Sequence changes in a helical minibinder designed against nitrous oxide reductase

The starting design was a 63-residue minibinder, modelled with two helices lying against nitrous oxide reductase from Flavobacteriaceae. All structures and outcomes here were computed, with a prediction rather than an experiment deciding how each variant fared.

Target sequence, possibly a single domain: MRTLALACIAFLFLASCSSKEAKPLKINTDACDFCKMTIANGKFGAELITQKGRYYKFDDLGCMVQFAKSNTVVPYQSFFVNDYTKDNTLIPAETAFFIKSDQINSPMRGNMAALATAAEQSEYAKKFNAKPLNWTEVYNSYK

Starting binder: VPSIEEERYRTLQEYEGAQRRIRVMEEELAENPGSPLREGREEMLEKQREYREALEERLRRLQ

Predicted structure:
């Protein structure tokens, strides 16, 4: 009986160690959970994961932010955004580097893009004549 | 530098995209009036309508 109880405890720890990592978006298959448009551009998609492990997918980071702000009582664990330079590659939003410019032409026309490094942010800010932002500024730019 | 015809064609594509986003969101709002997402979706719809209006003005200038 004690050996069965220890095995149950070990099993529970293994279940609690399950990864809440980003899942790749299925381009041209998945639909945005906010605007309902097909996710067609792997430079601008987004994903959030709740603390209970539920995934929500978005065609645009603006859709993700507005979804999160509409459901403030839901405990979110992780926010992810597509890296502008690596097609269909999700990176953590909270440590990403953002730019905003009308030259970016994002799907919902919020015109923001995410980059993995400060050096890339500086490079693409020059390229697009863009305003640099961090995640807090991006999140707070939506009502 | 794009020609006037190229800029007009691109603007028409953006206009059709805005029309599609507006239609889809109008349908979603009508079908789900009690959704907790309603207010955010209404804001997005208003921004898309403003963008469509700007595209209409641009198309008039590109005659």
């Amino acid at each position: 009986m004690r050996t069965l109880a220890l095995a149950c405890i070990a099993f529970l720890f293994l279940a609690s160690c399950s990864s809440k990592e980003a899942k790749p978006l299925k381009i041209n298959t998945d639909a945005c959970d906010f605007c309902k448009m097909t996710i067609a551009n792997g430079k601008f998609g987004a994903e959030l994961i709740t603390q209970k492990g539920r995934y929500y997918k978005f065609d645009d980071l603006g859709c993700m932010v507005q979804f999160a702000k509409s459901n403030t009582v839901v405990p979110y664990q992780s926010f992810f955004v597509n890296d502008y330079t690596k097609d269909n590659t999700l990176i953590p939003a909270e440590t990403a580097f953002f730019i905003k410019s009308d030259q970016i032409n994002s799907p919902m026309r919020g015109n923001m893009a995410a980059l993995a490094t400060a050096a890339e942010q500086s490079e693409y800010a020059k390229k697009f004549n863009a305003k640099p932002l961090n995640w807090t500024e991006v999140y707070n730019s939506y009502k | 530098v794009p020609s006037i015809e190229e800029e007009r064609y691109r603007t028409l594509q953006e206009y059709e995209g805005a029309q599609r986003r507006i239609r889809v969101m109008e349908e979603e709002l009508a079908e789900n009036p009690g959704s907790p997402l309603r207010e955010g979706r209404e804001e997005m719809l208003e921004k898309q309508r403003e963008y469509r209006e700007a595209l209409e003005e641009r198309l008039r200038r590109l005659q």

On the binder's first helix, R20, R21, V24, M25 and E28 covered the target's loop residues C35, K36, M37 and M108. On the second, L37 and M44 flanked the target's F34, while R41, Q48 and Y51 made hydrogen bonds to the target's loops. Each step altered the best binder so far, called the parent sequence.

The first step was G40->A, at a glycine whose backbone hydrogen-bonded to the target's Q66. Predicted binding was stronger, and the change was carried forward. The alanine rested on the target's F34, although the binder's M44 lost touch with the target's C63. A methyl group probably filled a small space beside the ring, and alanine also favors a helix more than glycine does.

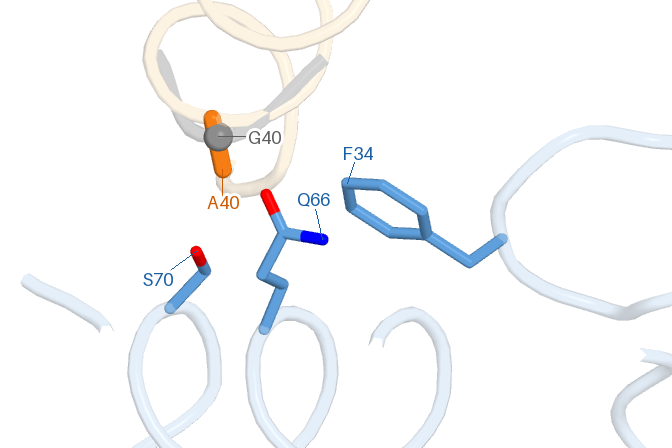
G40->A near the target's F34, Q66 and S70, with the old residue in gray, the new in orange and the target's residues in blue. Here and below, any dashes link polar atoms that lie close in one sampled model; the description keeps to bonds found in a majority of the models.

The second step combined R38->A, A40->G, Q48->L and E50->R. A40 had touched the target's F34 and Q48 had bonded to the backbone of its M108, while the other two had no lasting contacts. The variant ranked lower. Glycine only grazed F34, and leucine met M108 without the hydrogen bond. The binder's R21 gained a salt bridge to the target's D59, but its E14 lost one to the target's R109. Undoing the alanine plausibly contributed to the setback.

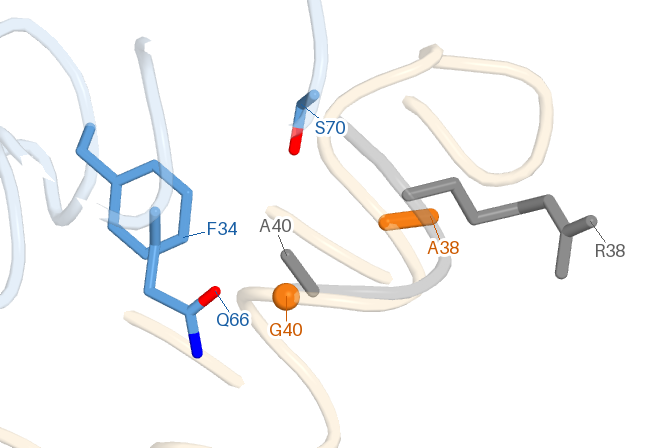
A40->G and R38->A, with the target's F34, Q66 and S70.

Next came P36->N, at a binder loop residue that brushed the target's S70 and N71. Predicted binding was essentially unchanged, and the proline stayed. Asparagine hydrogen-bonded to N71, perhaps gaining little over the bonds both could make with water.

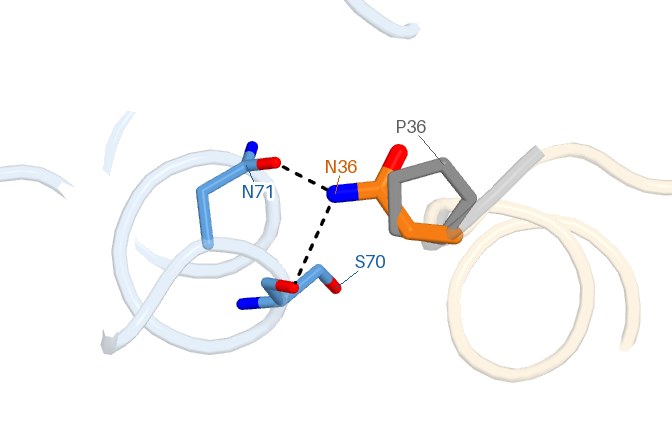
P36->N beside the target's S70 and N71.

The fourth step made M25->W, E28->W, A40->N and R41->I, at residues touching the target's C35, K36, F34 and the D33–F34 backbone, respectively. The modelled interface deteriorated sharply. The binder shifted, with W25 reaching the target's F34, C35, C63 and M108, N40 bonding to its Q66 and K143, and W28 finding no partner. Isoleucine could not reproduce the arginine's hydrogen bonds, and the new contacts apparently did not make up for the disturbed fit.

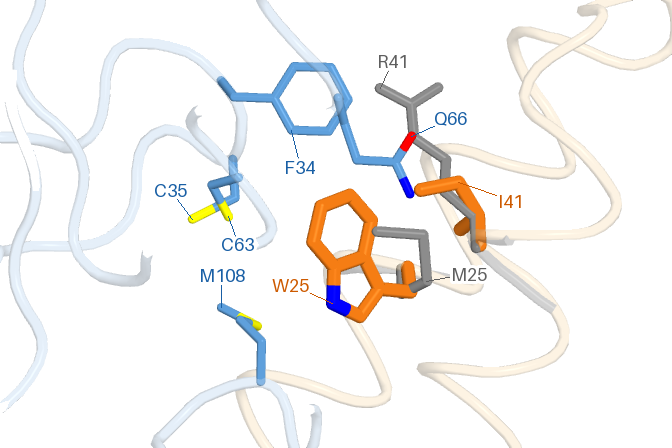
M25->W and R41->I near the target's F34, C35, C63, Q66 and M108, with the parent binder superposed on the variant's pose.

R41->H was then made alone. The arginine had lain against the target's F34, near its like-charged K36, and bonded to the backbone of both D33 and F34. The change was predicted to impair binding. Histidine kept the F34 interactions but lost the D33 bond, suggesting that arginine's reach and multiple hydrogen-bond donors outweighed any repulsion from K36.

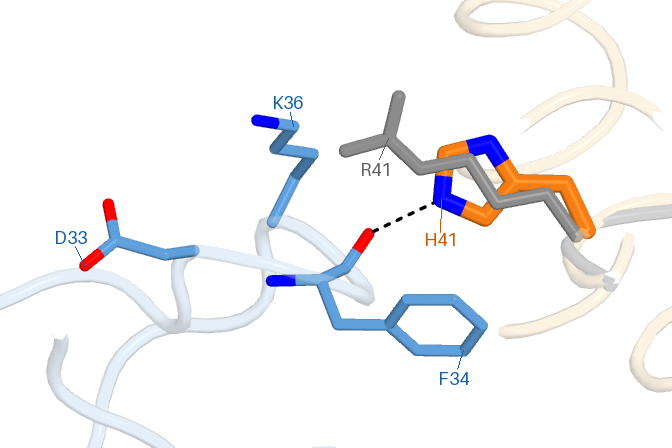
R41->H with the target's D33, F34 and K36.

The sixth step introduced V24->F, M25->Y, E28->S and L37->H. The first three positions had covered the target's C35, K36 and M37, and the leucine its F34 and F67. This variant came out far behind in the prediction and could not be placed reliably on the target. Two adjacent aromatic rings may have crowded the target's loop, but there were no dependable contacts to check this against.

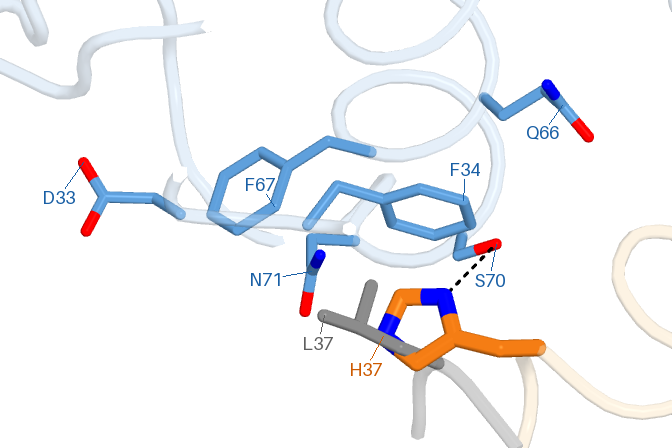
L37->H and the target's D33, F34, Q66, F67, S70 and N71.

R20->L, L37->F, A40->Y and Q48->E followed. R20 had touched the target's M37, L37 and A40 its F34, and Q48 the backbone of its M108. Predicted binding was much weaker, with no trustworthy binding mode. Possibly the two new rings overfilled the space around F34, and glutamate lacks glutamine's hydrogen-bond donor.

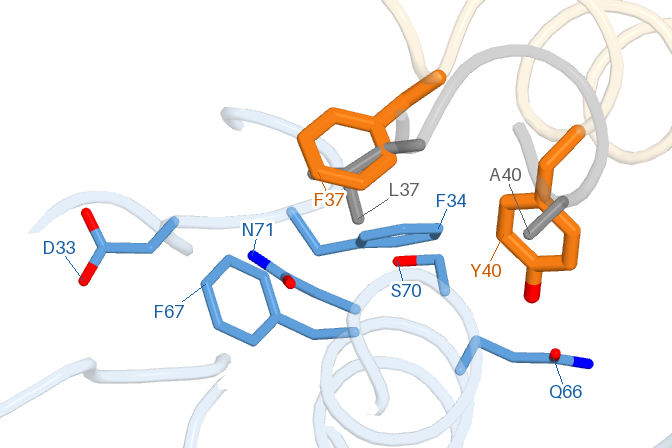
L37->F and A40->Y, with the target's D33, F34, Q66, F67, S70 and N71.

The eighth step, R20->K, replaced an arginine lying against the target's M37. The design ranked about level with the parent sequence, which was retained. Lysine made the same contact, presumably because either residue offers a long aliphatic stem.

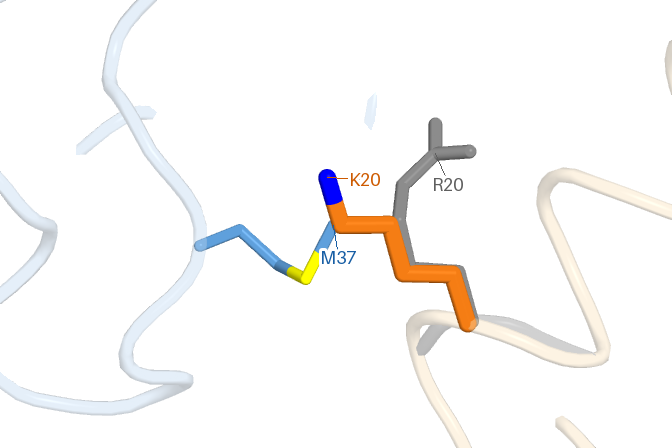
R20->K next to the target's M37.

The ninth step joined P36->V, L37->H, E43->R and E53->A. The proline had skimmed the target's S70 and N71, the leucine had touched its F34 and F67, E43 had formed a salt bridge with its K143, and E53 had no regular partner. The modelled interface improved, and all four changes entered the parent sequence. V36 settled against N71, while H37 kept both phenylalanine contacts and added a hydrogen bond to S70. R43 hardly reached K143, and the binder's E14 gained a bond to the target's N105. A ring with polar nitrogens seems suited to a site bordered by aromatics and a serine, though no single change can be credited. Histidine's presence here also suggests that the sixth step suffered mainly from its other changes.

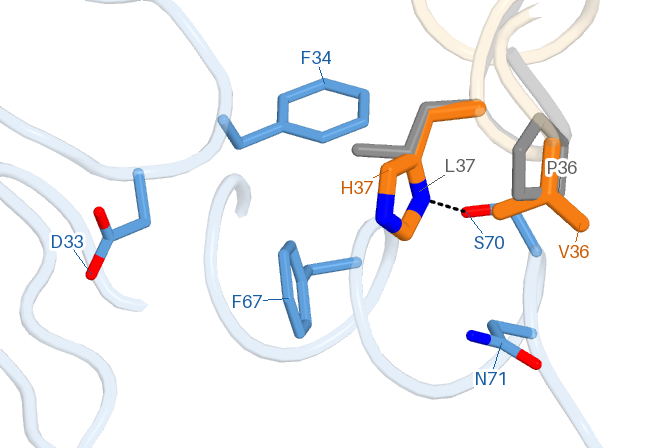
L37->H and P36->V near the target's D33, F34, F67, S70 and N71.

N32->H then altered a binder loop residue with no persistent target contact. The prediction hardly moved, and the change was not kept. Histidine likewise stayed clear of the target.

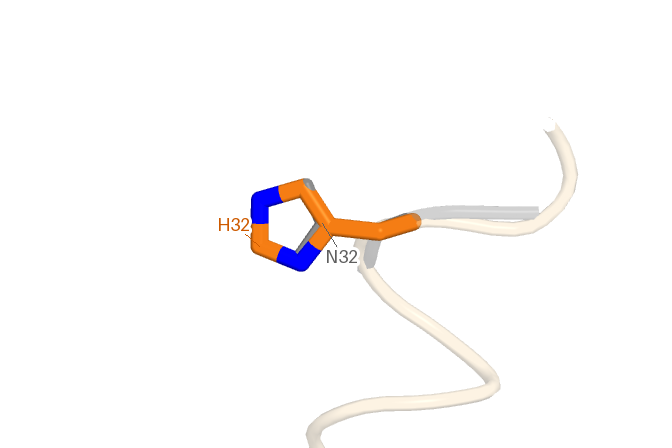
N32->H, with no target residue near enough to be drawn.

The eleventh step comprised R21->K, V24->A, E28->Y and R41->K. The first three residues had together covered the target's K36, M37 and M108, and R41 had bonded to its D33–F34 backbone. The variant ranked far lower, and its position on the target was uncertain. Both arginine replacements preserved charge, so charge alone appeared insufficient, although lost bulk at binder position 24 or added bulk at 28 could equally have been responsible.

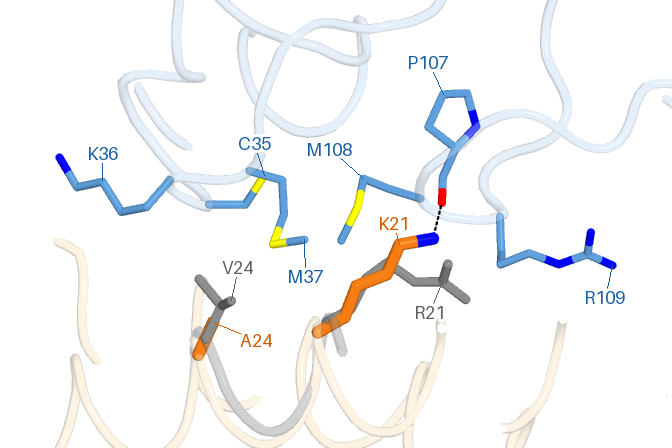
R21->K and V24->A, with the target's C35, K36, M37, P107, M108 and R109.

Q19->N shortened a first-helix side chain that did not engage the target. Predicted binding stayed about the same, so glutamine was retained. The asparagine also made no lasting contact, which probably explains the indifference.

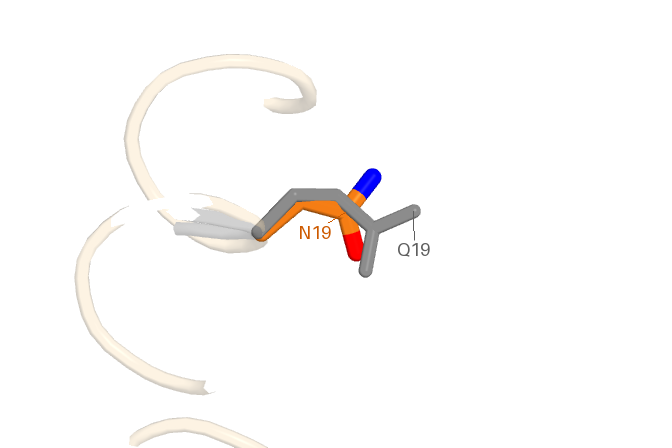
Q19->N, with no target residue within drawing range.

The thirteenth step brought E28->R, V36->F, H37->S and Q48->D. These residues had met, in order, the target's K36, its N71, its F34, F67 and S70, and its M108 backbone. The set was predicted to impair binding severely and yielded no credible placement. Arginine would put a positive charge near K36, serine would cover less of the phenylalanines, and aspartate could not donate a hydrogen bond; any of these might have mattered.

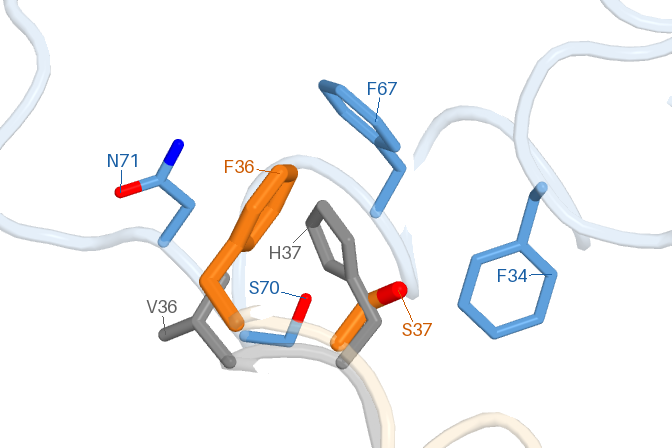
H37->S and V36->F, with the target's F34, F67, S70 and N71.

In the fourteenth step the changes were E14->N, R21->L, E28->D and R43->H. E14 had bonded to the target's N105 and R109, R21 had lain across its M37 and M108, E28 had touched its K36, and R43 had grazed its K143. The modelled interface deteriorated greatly. N14 lost both partners, whereas L21 kept its neighbors and added the target's C35, D28 still met K36, and H43 remained marginal. The missing salt bridge to R109 was the most visible loss, but was not tested alone.

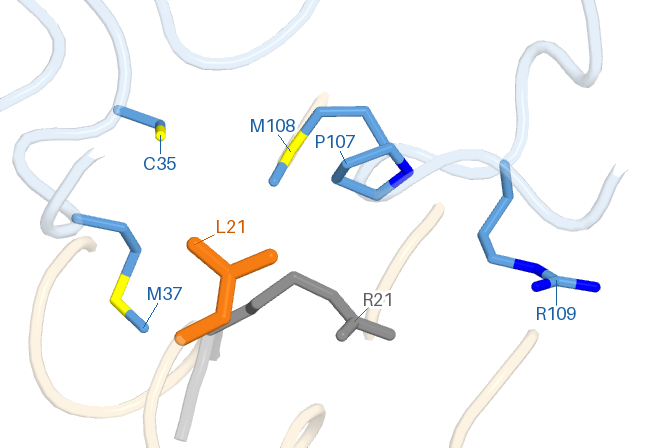
R21->L among the target's C35, M37, P107, M108 and R109.

K47->T changed a second-helix residue without a stable target partner. The variant came out roughly even in the prediction and was set aside. Threonine made no contact either, and the bond from the binder's E14 to the target's N105 disappeared, suggesting that it counted for little.

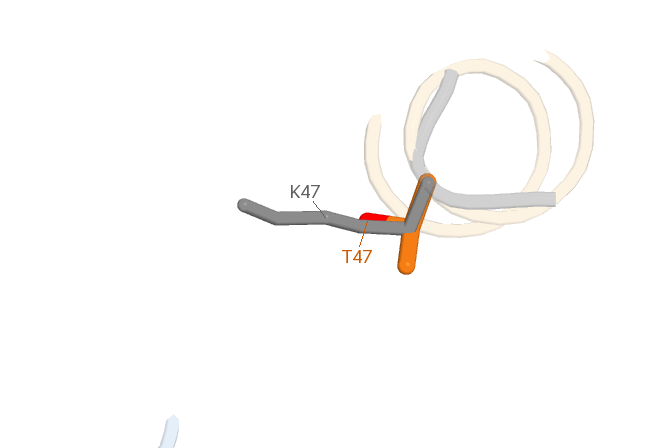
K47->T, with no target residue close enough to show.

G17->D added a charged side chain at a first-helix position that lacked regular target contacts. It ranked about the same, and the glycine stayed. Aspartate found no partner, and closer contact between the binder's Q48 and the target's M108 brought no evident benefit.

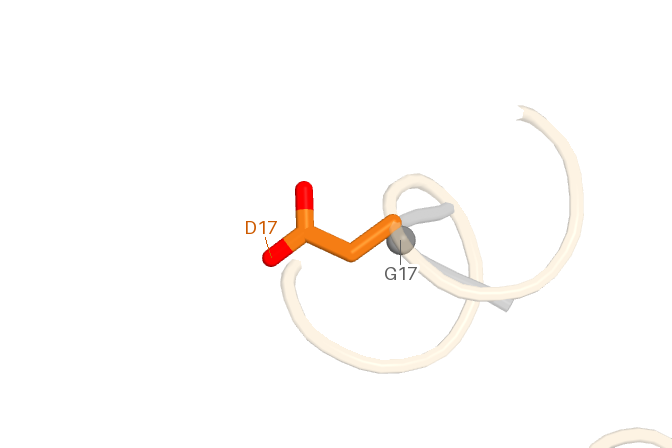
G17->D, with no target residue near enough to appear.

The best design overall was thus that of the ninth step, carrying P36->V, L37->H, G40->A, E43->R and E53->A. It ranked higher than the starting design, and its interface was predicted with confidence.

Final binder: VPSIEEERYRTLQEYEGAQRRIRVMEEELAENPGSVHREARERMLEKQREYRAALEERLRRLQ

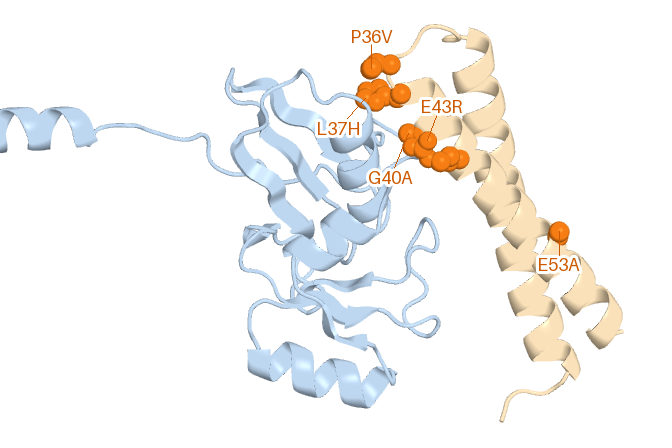
The whole final complex, with the target in pale blue, the binder in pale orange and the side chains that differ from the start as orange spheres.

Taken together, the predictions favored a binder fitted closely around the target's F34. The clearest preferences, each isolated by a single change, were alanine over glycine at binder position 40 and arginine over histidine at 41, where it bonded to the target's D33–F34 backbone. Position 37 accepted leucine or histidine against the target's F34 and F67, with histidine also reaching S70. The best design further held the binder's R21, V24, M25 and M44 over the target's C35, M37 and M108, its Q48 at the M108 backbone, and its acidic E14 and E28 near the target's R109 and K36. Single changes at binder positions 17, 19, 20, 32, 36 and 47 made little difference. The predictions disfavored combinations that put large aromatics at binder positions 24, 25, 28 or 40, or removed the polar contacts of E14, R41 or Q48, although those grouped changes left each residue's share uncertain.